Researcher: The surface this nanobody covers is a patch of helix, strand and loops on an SgcJ/EcaC family oxidoreductase from Pseudomonadota.

The target sequence is: MTARRRGMETRRYILSTVAAAASLWIATCAAESSVSSMTTPTADKAAILKTMSKYEAALNASSTADVIPLYSEDGVFMPPYKQAAIGTAALRRAYDAVFEAITLKVTFNVAEVVEMAPEWAFVRTTSAGTVTVHANEVKSAEANQELFILKKGPDGAWRIARYSFSSTNPPK

The starting nanobody is: QVQLQESGGGLVQAGGSLRLSCAASGNISGIGAMGWYRQAPGKEREFVAGIKGESTNYADSVKGRFTISRDNAKNTVYLQMNSLKPEDTAVYYCAAFDEELVTLYWGQGTQVTVSS

Predicted starting complex, target first:
Amino acid sequence: MTARRRGMETRRYILSTVAAAASLWIATCAAESSVSSMTTPTADKAAILKTMSKYEAALNASSTADVIPLYSEDGVFMPPYKQAAIGTAALRRAYDAVFEAITLKVTFNVAEVVEMAPEWAFVRTTSAGTVTVHANEVKSAEANQELFILKKGPDGAWRIARYSFSSTNPPK
Amino acid sequence: QVQLQESGGGLVQAGGSLRLSCAASGNISGIGAMGWYRQAPGKEREFVAGIKGESTNYADSVKGRFTISRDNAKNTVYLQMNSLKPEDTAVYYCAAFDEELVTLYWGQGTQVTVSS
Repeated sequence: MTARRRGMETRRYILSTVAAAASLWIATCAAESSVSSMTTPTADKAAILKTMSKYEAALNASSTADVIPLYSEDGVFMPPYKQAAIGTAALRRAYDAVFEAITLKVTFNVAEVVEMAPEWAFVRTTSAGTVTVHANEVKSAEANQELFILKKGPDGAWRIARYSFSSTNPPK
Repeated sequence: QVQLQESGGGLVQAGGSLRLSCAASGNISGIGAMGWYRQAPGKEREFVAGIKGESTNYADSVKGRFTISRDNAKNTVYLQMNSLKPEDTAVYYCAAFDEELVTLYWGQGTQVTVSS
């Protein structure tokens, strides 16, 4: 075999050693990059679920101020029967109108979390609880199914980029 | 857009009666629940009475004295206010809820003043 073939075999051993050292080095660097530790699958899933928990709390508090930071700046809310609310100003108006019209006391159940890319995930939820309509102050059952598209920001926070839902209450 | 127009407010002596009306117009096909709120000077707006279909709801402070009703043909809701007290003095606002748009519409309000 030529010296070229020996060089290729030495490269294979070096690549194996470098791959093993690179794996250890990459793991060490990932651990030492704590400010960006949100790149790990476990940390990202935890951050995604925290955003979902904060959204539930913001809805139950009727707090537009608590909702808005959970959206990306170009976030989109797509409720039934309405044109989408696009971006921070439109989102603020949409949630102000919702909280003026109704009070929600709901619990979200996370059905699945799927990280589609390093900075993109979807979350599928169901929700159930009560709605109070302020026109007549009557409480009734509320149930929905939801799809959230989340994007990881440069600060490591996961924010709602797109949100749509539909009712799971029986037709009246 | 939905427009709500209140009428029937005014000045009345304690123990007297007034009937408020709220006419709805515009794109009203999604309107289900309607009701009345009131706001006294320096106070928060408070619920008075509401109606959806045959179902009515009243604040405790007005039960037995006020009656809410509706005329579906006229798209109008009424508030019959009997045995009025000085503490009933407020601006009364009609509210209507569009169930599809999840939107609450308000009227401009009508003043009710109950003198002692």

Modeller: The binder's CDR3 lies against target Y81, K82 and E100 to I102, while its framework, CDR1 and CDR2 meet the stretch from H134 to V138. Numbering is sequential along each chain, with no antibody scheme. All structures and binding effects here are computed rather than measured.

Researcher: If the binder had F to W at position 97, would it lose grip on the target?

Modeller: Yes, its predicted grip would loosen greatly. In CDR3, F97 rests against a hydrophobic cluster of target A101, I102 and V133. The variant cannot be placed reliably, so its contacts are unknown, but tryptophan's double ring may be too large for that spot.

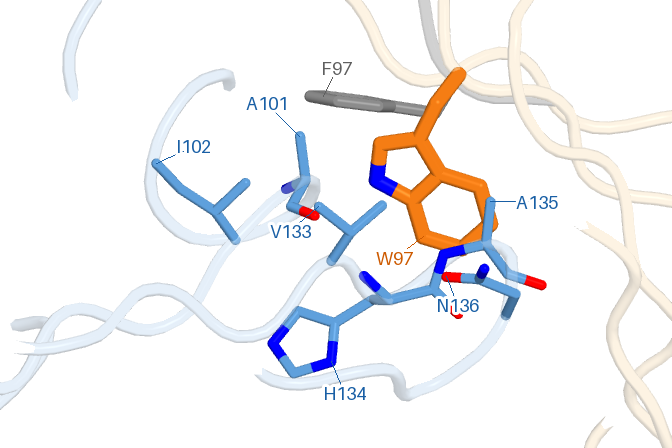
F to W at position 97, overlaid on the earlier pose, with the old side chain gray, the new one orange and target residues, including A101, I102 and V133, blue. These views use one predicted model apiece and draw its polar contacts as dashes; only those that persist from model to model count as bonds in the text.

Researcher: What happens to binding with A to F at position 96?

Modeller: Predicted binding deteriorates sharply. This CDR3 alanine only grazes target A135, as does phenylalanine, while binder A95 settles against A135. Those contacts do not explain the loss; perhaps the ring disturbs the base of the loop.

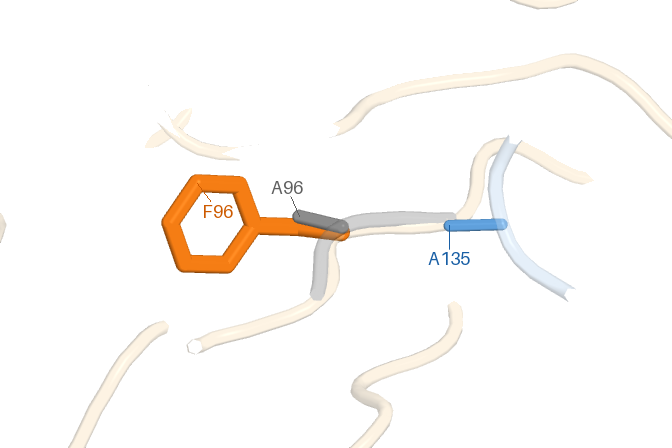
A to F at position 96, beside target A135.

Researcher: Following N to G at position 57, how does the binder compare with the running best?

Modeller: It is predicted to bind far worse. N57 in CDR2 hydrogen-bonds to the backbone of target N136 and E137 and leans on V138. Glycine has no side chain for either job, which may be why no dependable binding arrangement emerges.

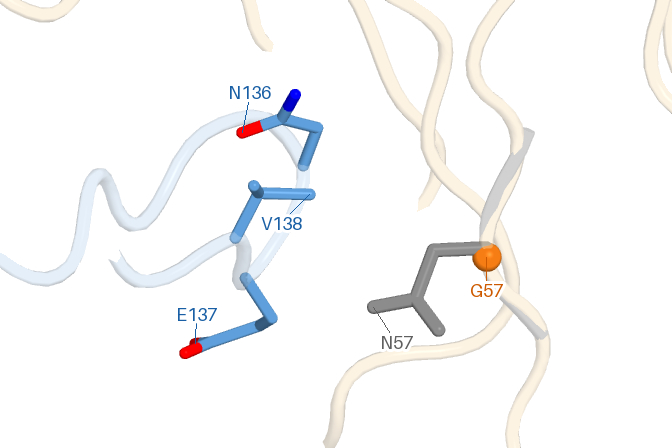
N to G at position 57, overlaid on the earlier pose near target N136, E137 and V138.

Researcher: My colleague thinks T to I at position 103 weakens binding. Is that true?

Modeller: Yes, the predicted loss is large. T103 in CDR3 hydrogen-bonds to target K82. The variant's placement is uncertain, but isoleucine lacks the hydroxyl and probably leaves that lysine facing a greasy side chain.

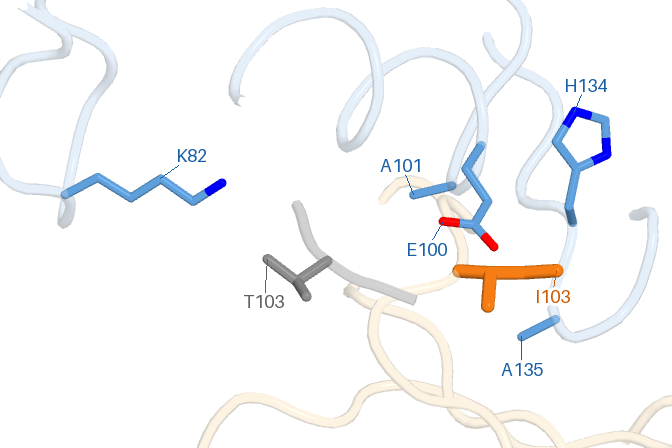
T to I at position 103, overlaid on the earlier pose near target K82, E100 and A101.

Researcher: Would G to S at position 50 loosen the binder's grip?

Modeller: Yes, its modelled grip would loosen a great deal. G50 in CDR2 just brushes target A135 and N136, and the serine variant has no trustworthy pose. The target loop may pass too close to admit even a small side chain.

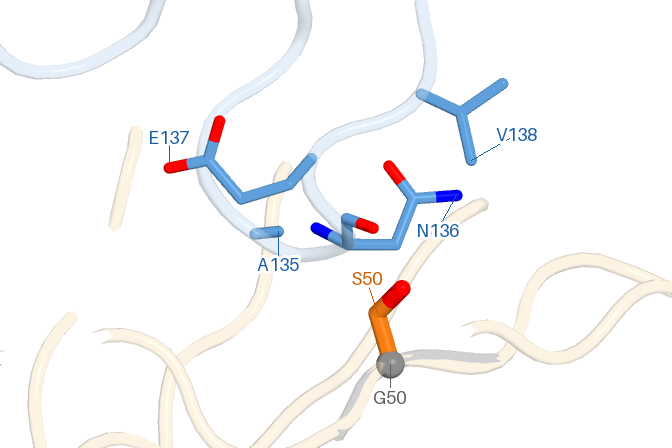
G to S at position 50, overlaid on the earlier pose near target A135 and N136.

Researcher: What happens when the binder carries A to H at position 33?

Modeller: Binding is expected to deteriorate. A33 in CDR1 sits against target N136, and histidine reaches V133 as well. Binder I51 gains a backbone hydrogen bond to N136, and binder A95 and V102 meet target A135 and V98, respectively. However, framework W106 loses its hydrogen bond to target E100, suggesting that the larger residue shifts how the binder sits.

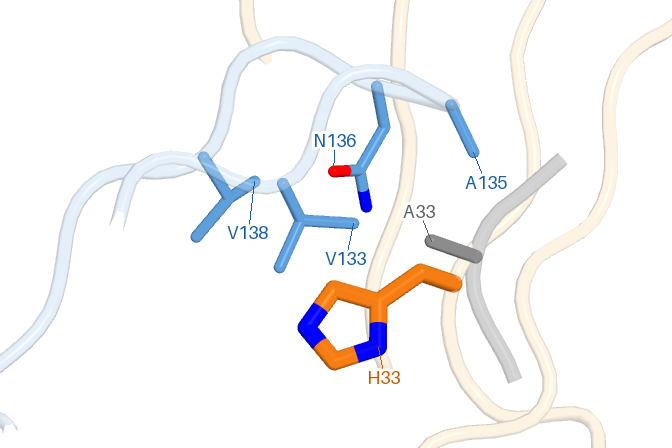
A to H at position 33, with target V133, A135 and N136.

Researcher: How does F to Y at position 97 compare with the running best?

Modeller: It is predicted to bind comparably, so F97 stays. Tyrosine keeps the contacts with target A101, I102 and V133, and binder V102 adds one with target V98. Given the tryptophan result, a single aromatic ring seems to suit this cluster, with no evident benefit from a hydroxyl.

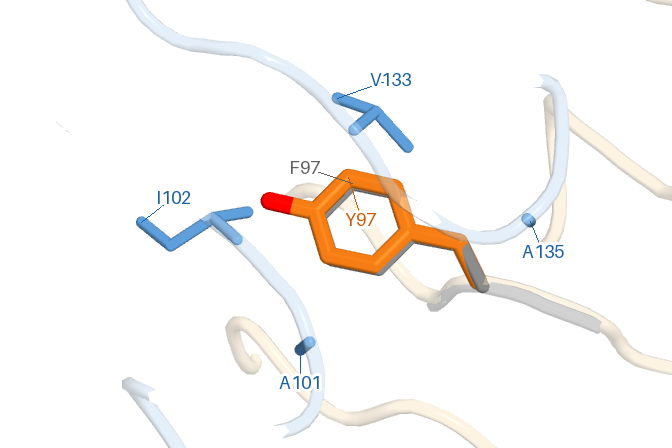
F to Y at position 97, with target A101, I102 and V133.

Researcher: Does T to E at position 103 make a poorer binder, as my colleague thinks?

Modeller: No, it is predicted to bind more strongly and becomes the running best. Threonine's hydrogen bond to target K82 gives way to a salt bridge, and glutamate also lies against that lysine. An opposite charge appears to serve K82 better than a hydroxyl, and much better than isoleucine's hydrocarbon.

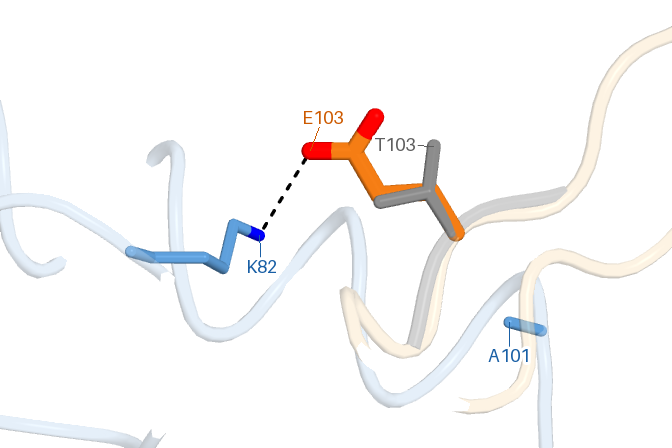
T to E at position 103, with target K82 and A101.

Researcher: With E103 carried forward, would A to W at position 96 cost the binder grip?

Modeller: Yes, its computed grip would loosen severely. Alanine's light touch on target A135 disappears, and tryptophan finds no lasting partner. Binder A95 gains contact with A135, but binder Y37 and N57 lose their packing against target E137 and V138. As with phenylalanine, bulk here seems to distort the surroundings.

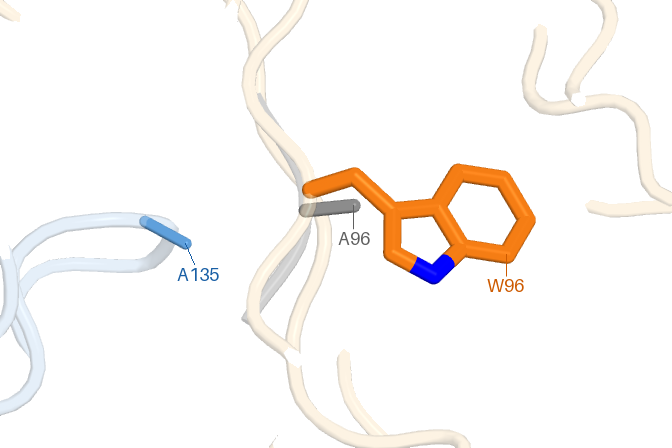
A to W at position 96, with target A135.

Researcher: What does A to Y at position 95 do to binding?

Modeller: Binding deteriorates greatly in the prediction. A95, at the start of CDR3, lightly touches target A135, whereas the tyrosine variant has no reliable placement. A large ring plausibly takes up room that the target loop needs.

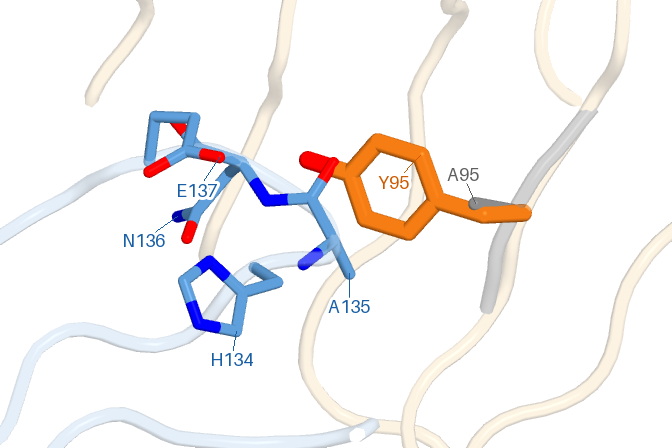
A to Y at position 95, overlaid on the earlier pose near target H134, A135 and N136.

Researcher: Following K to G at position 52, how does the binder compare?

Modeller: It is predicted to bind better, and takes over as the running best. K52 in CDR2 holds a positive charge near target K172, while glycine merely skims N136. Binder A95 gains packing with target A135, though binder Y37 and N57 lose theirs with E137 and V138. Relief of repulsion may help, as may glycine's small size and backbone freedom.

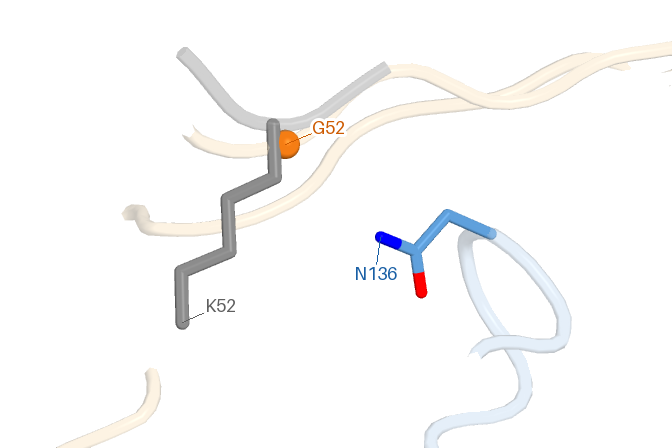
K to G at position 52, beside target N136.

Researcher: With G52 and E103 in place, my colleague expects V to L at position 102 to weaken binding. What is your opinion?

Modeller: The prediction agrees, by a wide margin. V102 in CDR3 nestles against target I102. Leucine trades that for glancing contacts with target A97, V98, A101 and F165, although binder I51 gains a backbone hydrogen bond to target N136. Both side chains are hydrophobic, so shape probably matters.

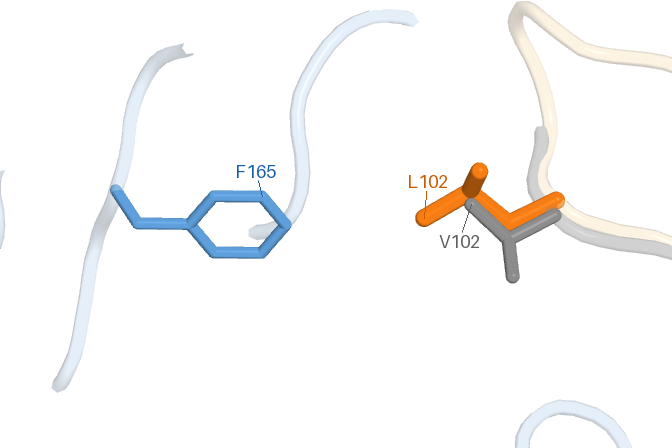
V to L at position 102, with target F165 and the old binder overlaid on the new pose.

Researcher: Would the binder lose grip with V to D at position 102?

Modeller: Yes, its predicted grip would be far looser. Aspartate gives up the contact with target I102 and only brushes K82 and A101. A carboxylate is costly to pull out of water, and it forms no salt bridge here that might repay the cost.

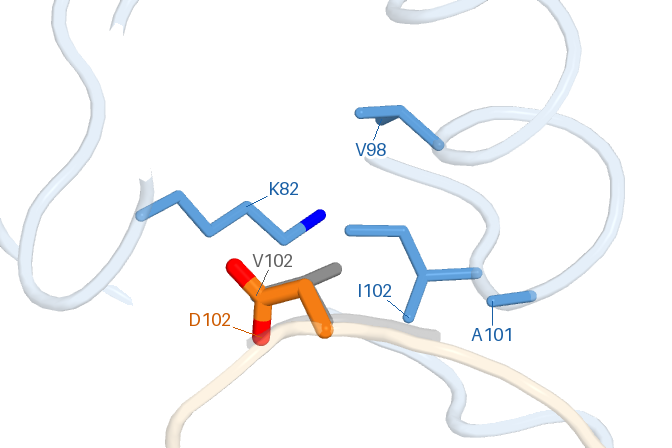
V to D at position 102, with target K82, A101 and I102.

Researcher: What happens with E to M at position 99?

Modeller: Modelled binding deteriorates. In the running best, E99 of CDR3 forms a salt bridge with target K172. Uncharged methionine makes no persistent target contact, so losing that pair is the likely cause.

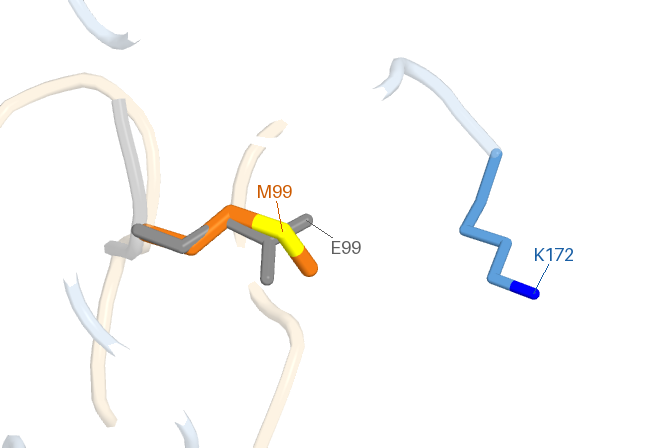
E to M at position 99, with target K172.

Researcher: After N to D at position 57, how does the binder compare with the running best?

Modeller: It is expected to bind much worse. The hydrogen bonds to the backbone of target N136 and E137 fade to faint contacts. Aspartate has nearly asparagine's shape but lacks its amide hydrogen-bond donor. Glycine lacks it too, which points to the amide as the important feature.

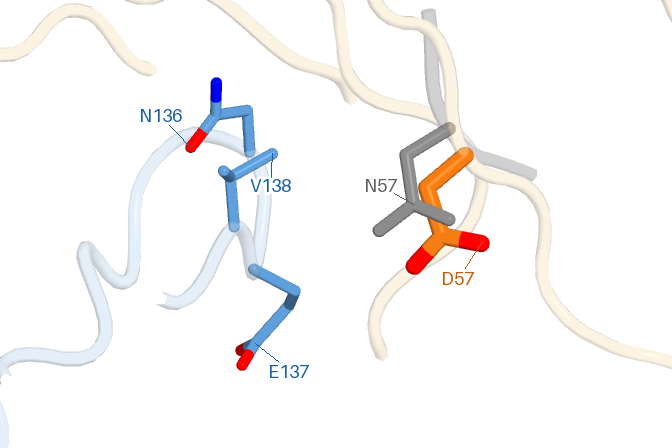
N to D at position 57, with target N136, E137 and V138.

Researcher: Is my colleague right that A to V at position 33 weakens binding?

Modeller: Yes, predicted binding is weaker. Valine keeps the contact with target N136 and adds A135, and binder N57 regains target V138, but binder E99 loses its salt bridge to K172. As with histidine, extra bulk seems to buy local contact at the expense of a polar link elsewhere.

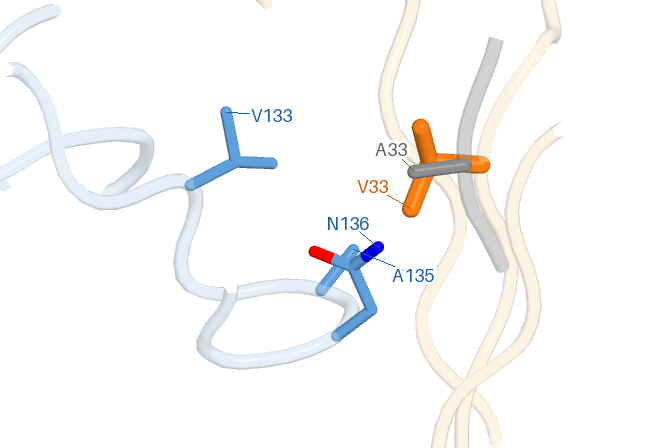
A to V at position 33, with target V133, A135 and N136.

Researcher: If the binder had V to M at position 102, would its grip loosen?

Modeller: Yes, the modelled grip would loosen drastically. Methionine lies against target I102 as valine does, and binder I51 gains a backbone hydrogen bond to target N136, so the contacts leave the loss unexplained. Together with leucine and aspartate, it suggests a preference for valine's compact hydrophobic shape.

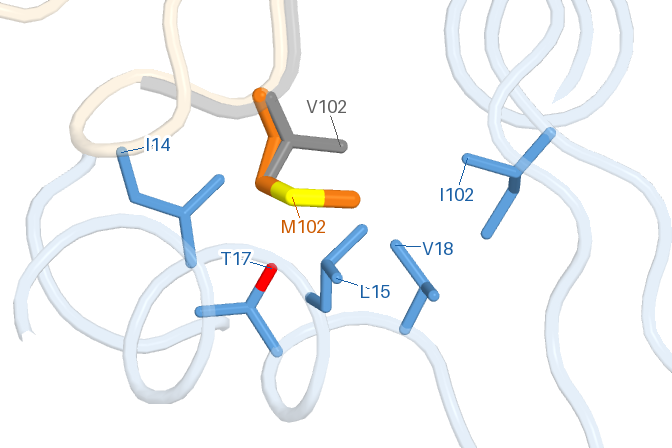
V to M at position 102, with target I14, L15, T17, V18 and I102 and the old binder overlaid on the new pose.

Researcher: What happens to binding with G to V at position 52?

Modeller: Predicted binding falls steeply. Both residues only skim target N136, and binder Y37 and N57 even recover their packing with target E137 and V138, so the contacts offer no explanation. Since valine is also uncharged, glycine's advantage probably involves size or backbone flexibility as well as any relief of repulsion.

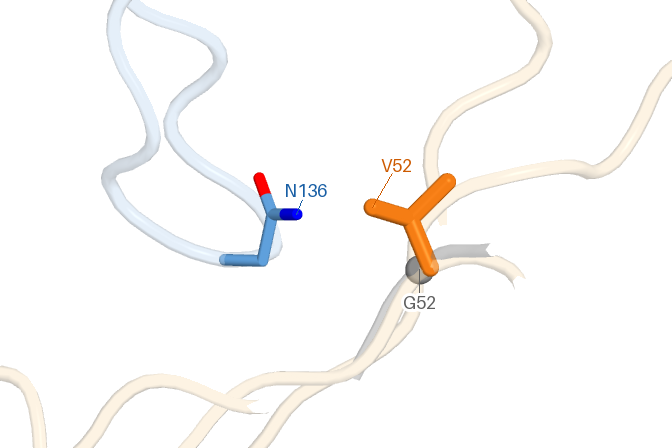
G to V at position 52, beside target N136.

Researcher: Which design comes out best overall?

Modeller: The one combining T to E at position 103 with K to G at position 52. It is predicted to bind far better than the start, with a confidently modelled interface.

Its sequence is: QVQLQESGGGLVQAGGSLRLSCAASGNISGIGAMGWYRQAPGKEREFVAGIGGESTNYADSVKGRFTISRDNAKNTVYLQMNSLKPEDTAVYYCAAFDEELVELYWGQGTQVTVSS

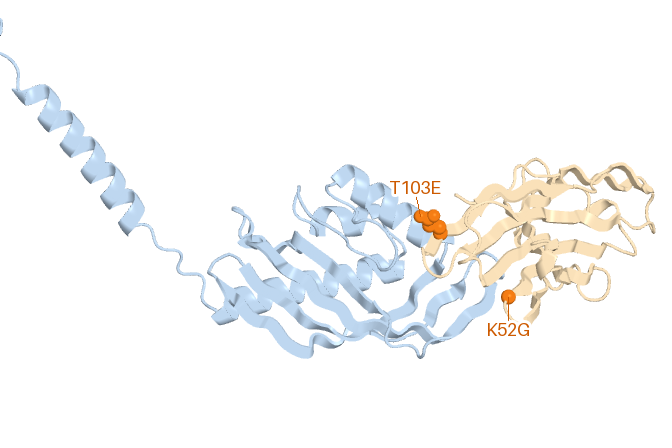
The final complex, with the target pale blue, the binder pale orange and the changes at positions 52 and 103 as orange spheres.

Researcher: What does this target want from a binder?

Modeller: The predictions favor acidic partners for its lysines, with binder E103 at K82 and E99 at K172. Its hydrophobic patch around I102 suits a single aromatic ring at binder position 97 and valine at 102. The backbone of target N136 and E137 suits asparagine at binder position 57, and the loop around A135 favors small binder neighbours: alanine at 33, 95 and 96, and glycine at 50 and 52.

Other binder residues support the modelled interface, though no variant tests them. G35, Y37 and F47 hold the target's H134 to E137 stretch, binder E100 and L101 cover target Y81, with L101 also engaging K82, and L104 and W106 meet the target's helix.

The predictions argue against enlarging the small positions, putting tryptophan at 97, replacing N57 or V102, or offering hydrophobic side chains at 99 and 103. They also caution against chasing extra contacts, since several variants gain some and still fare worse.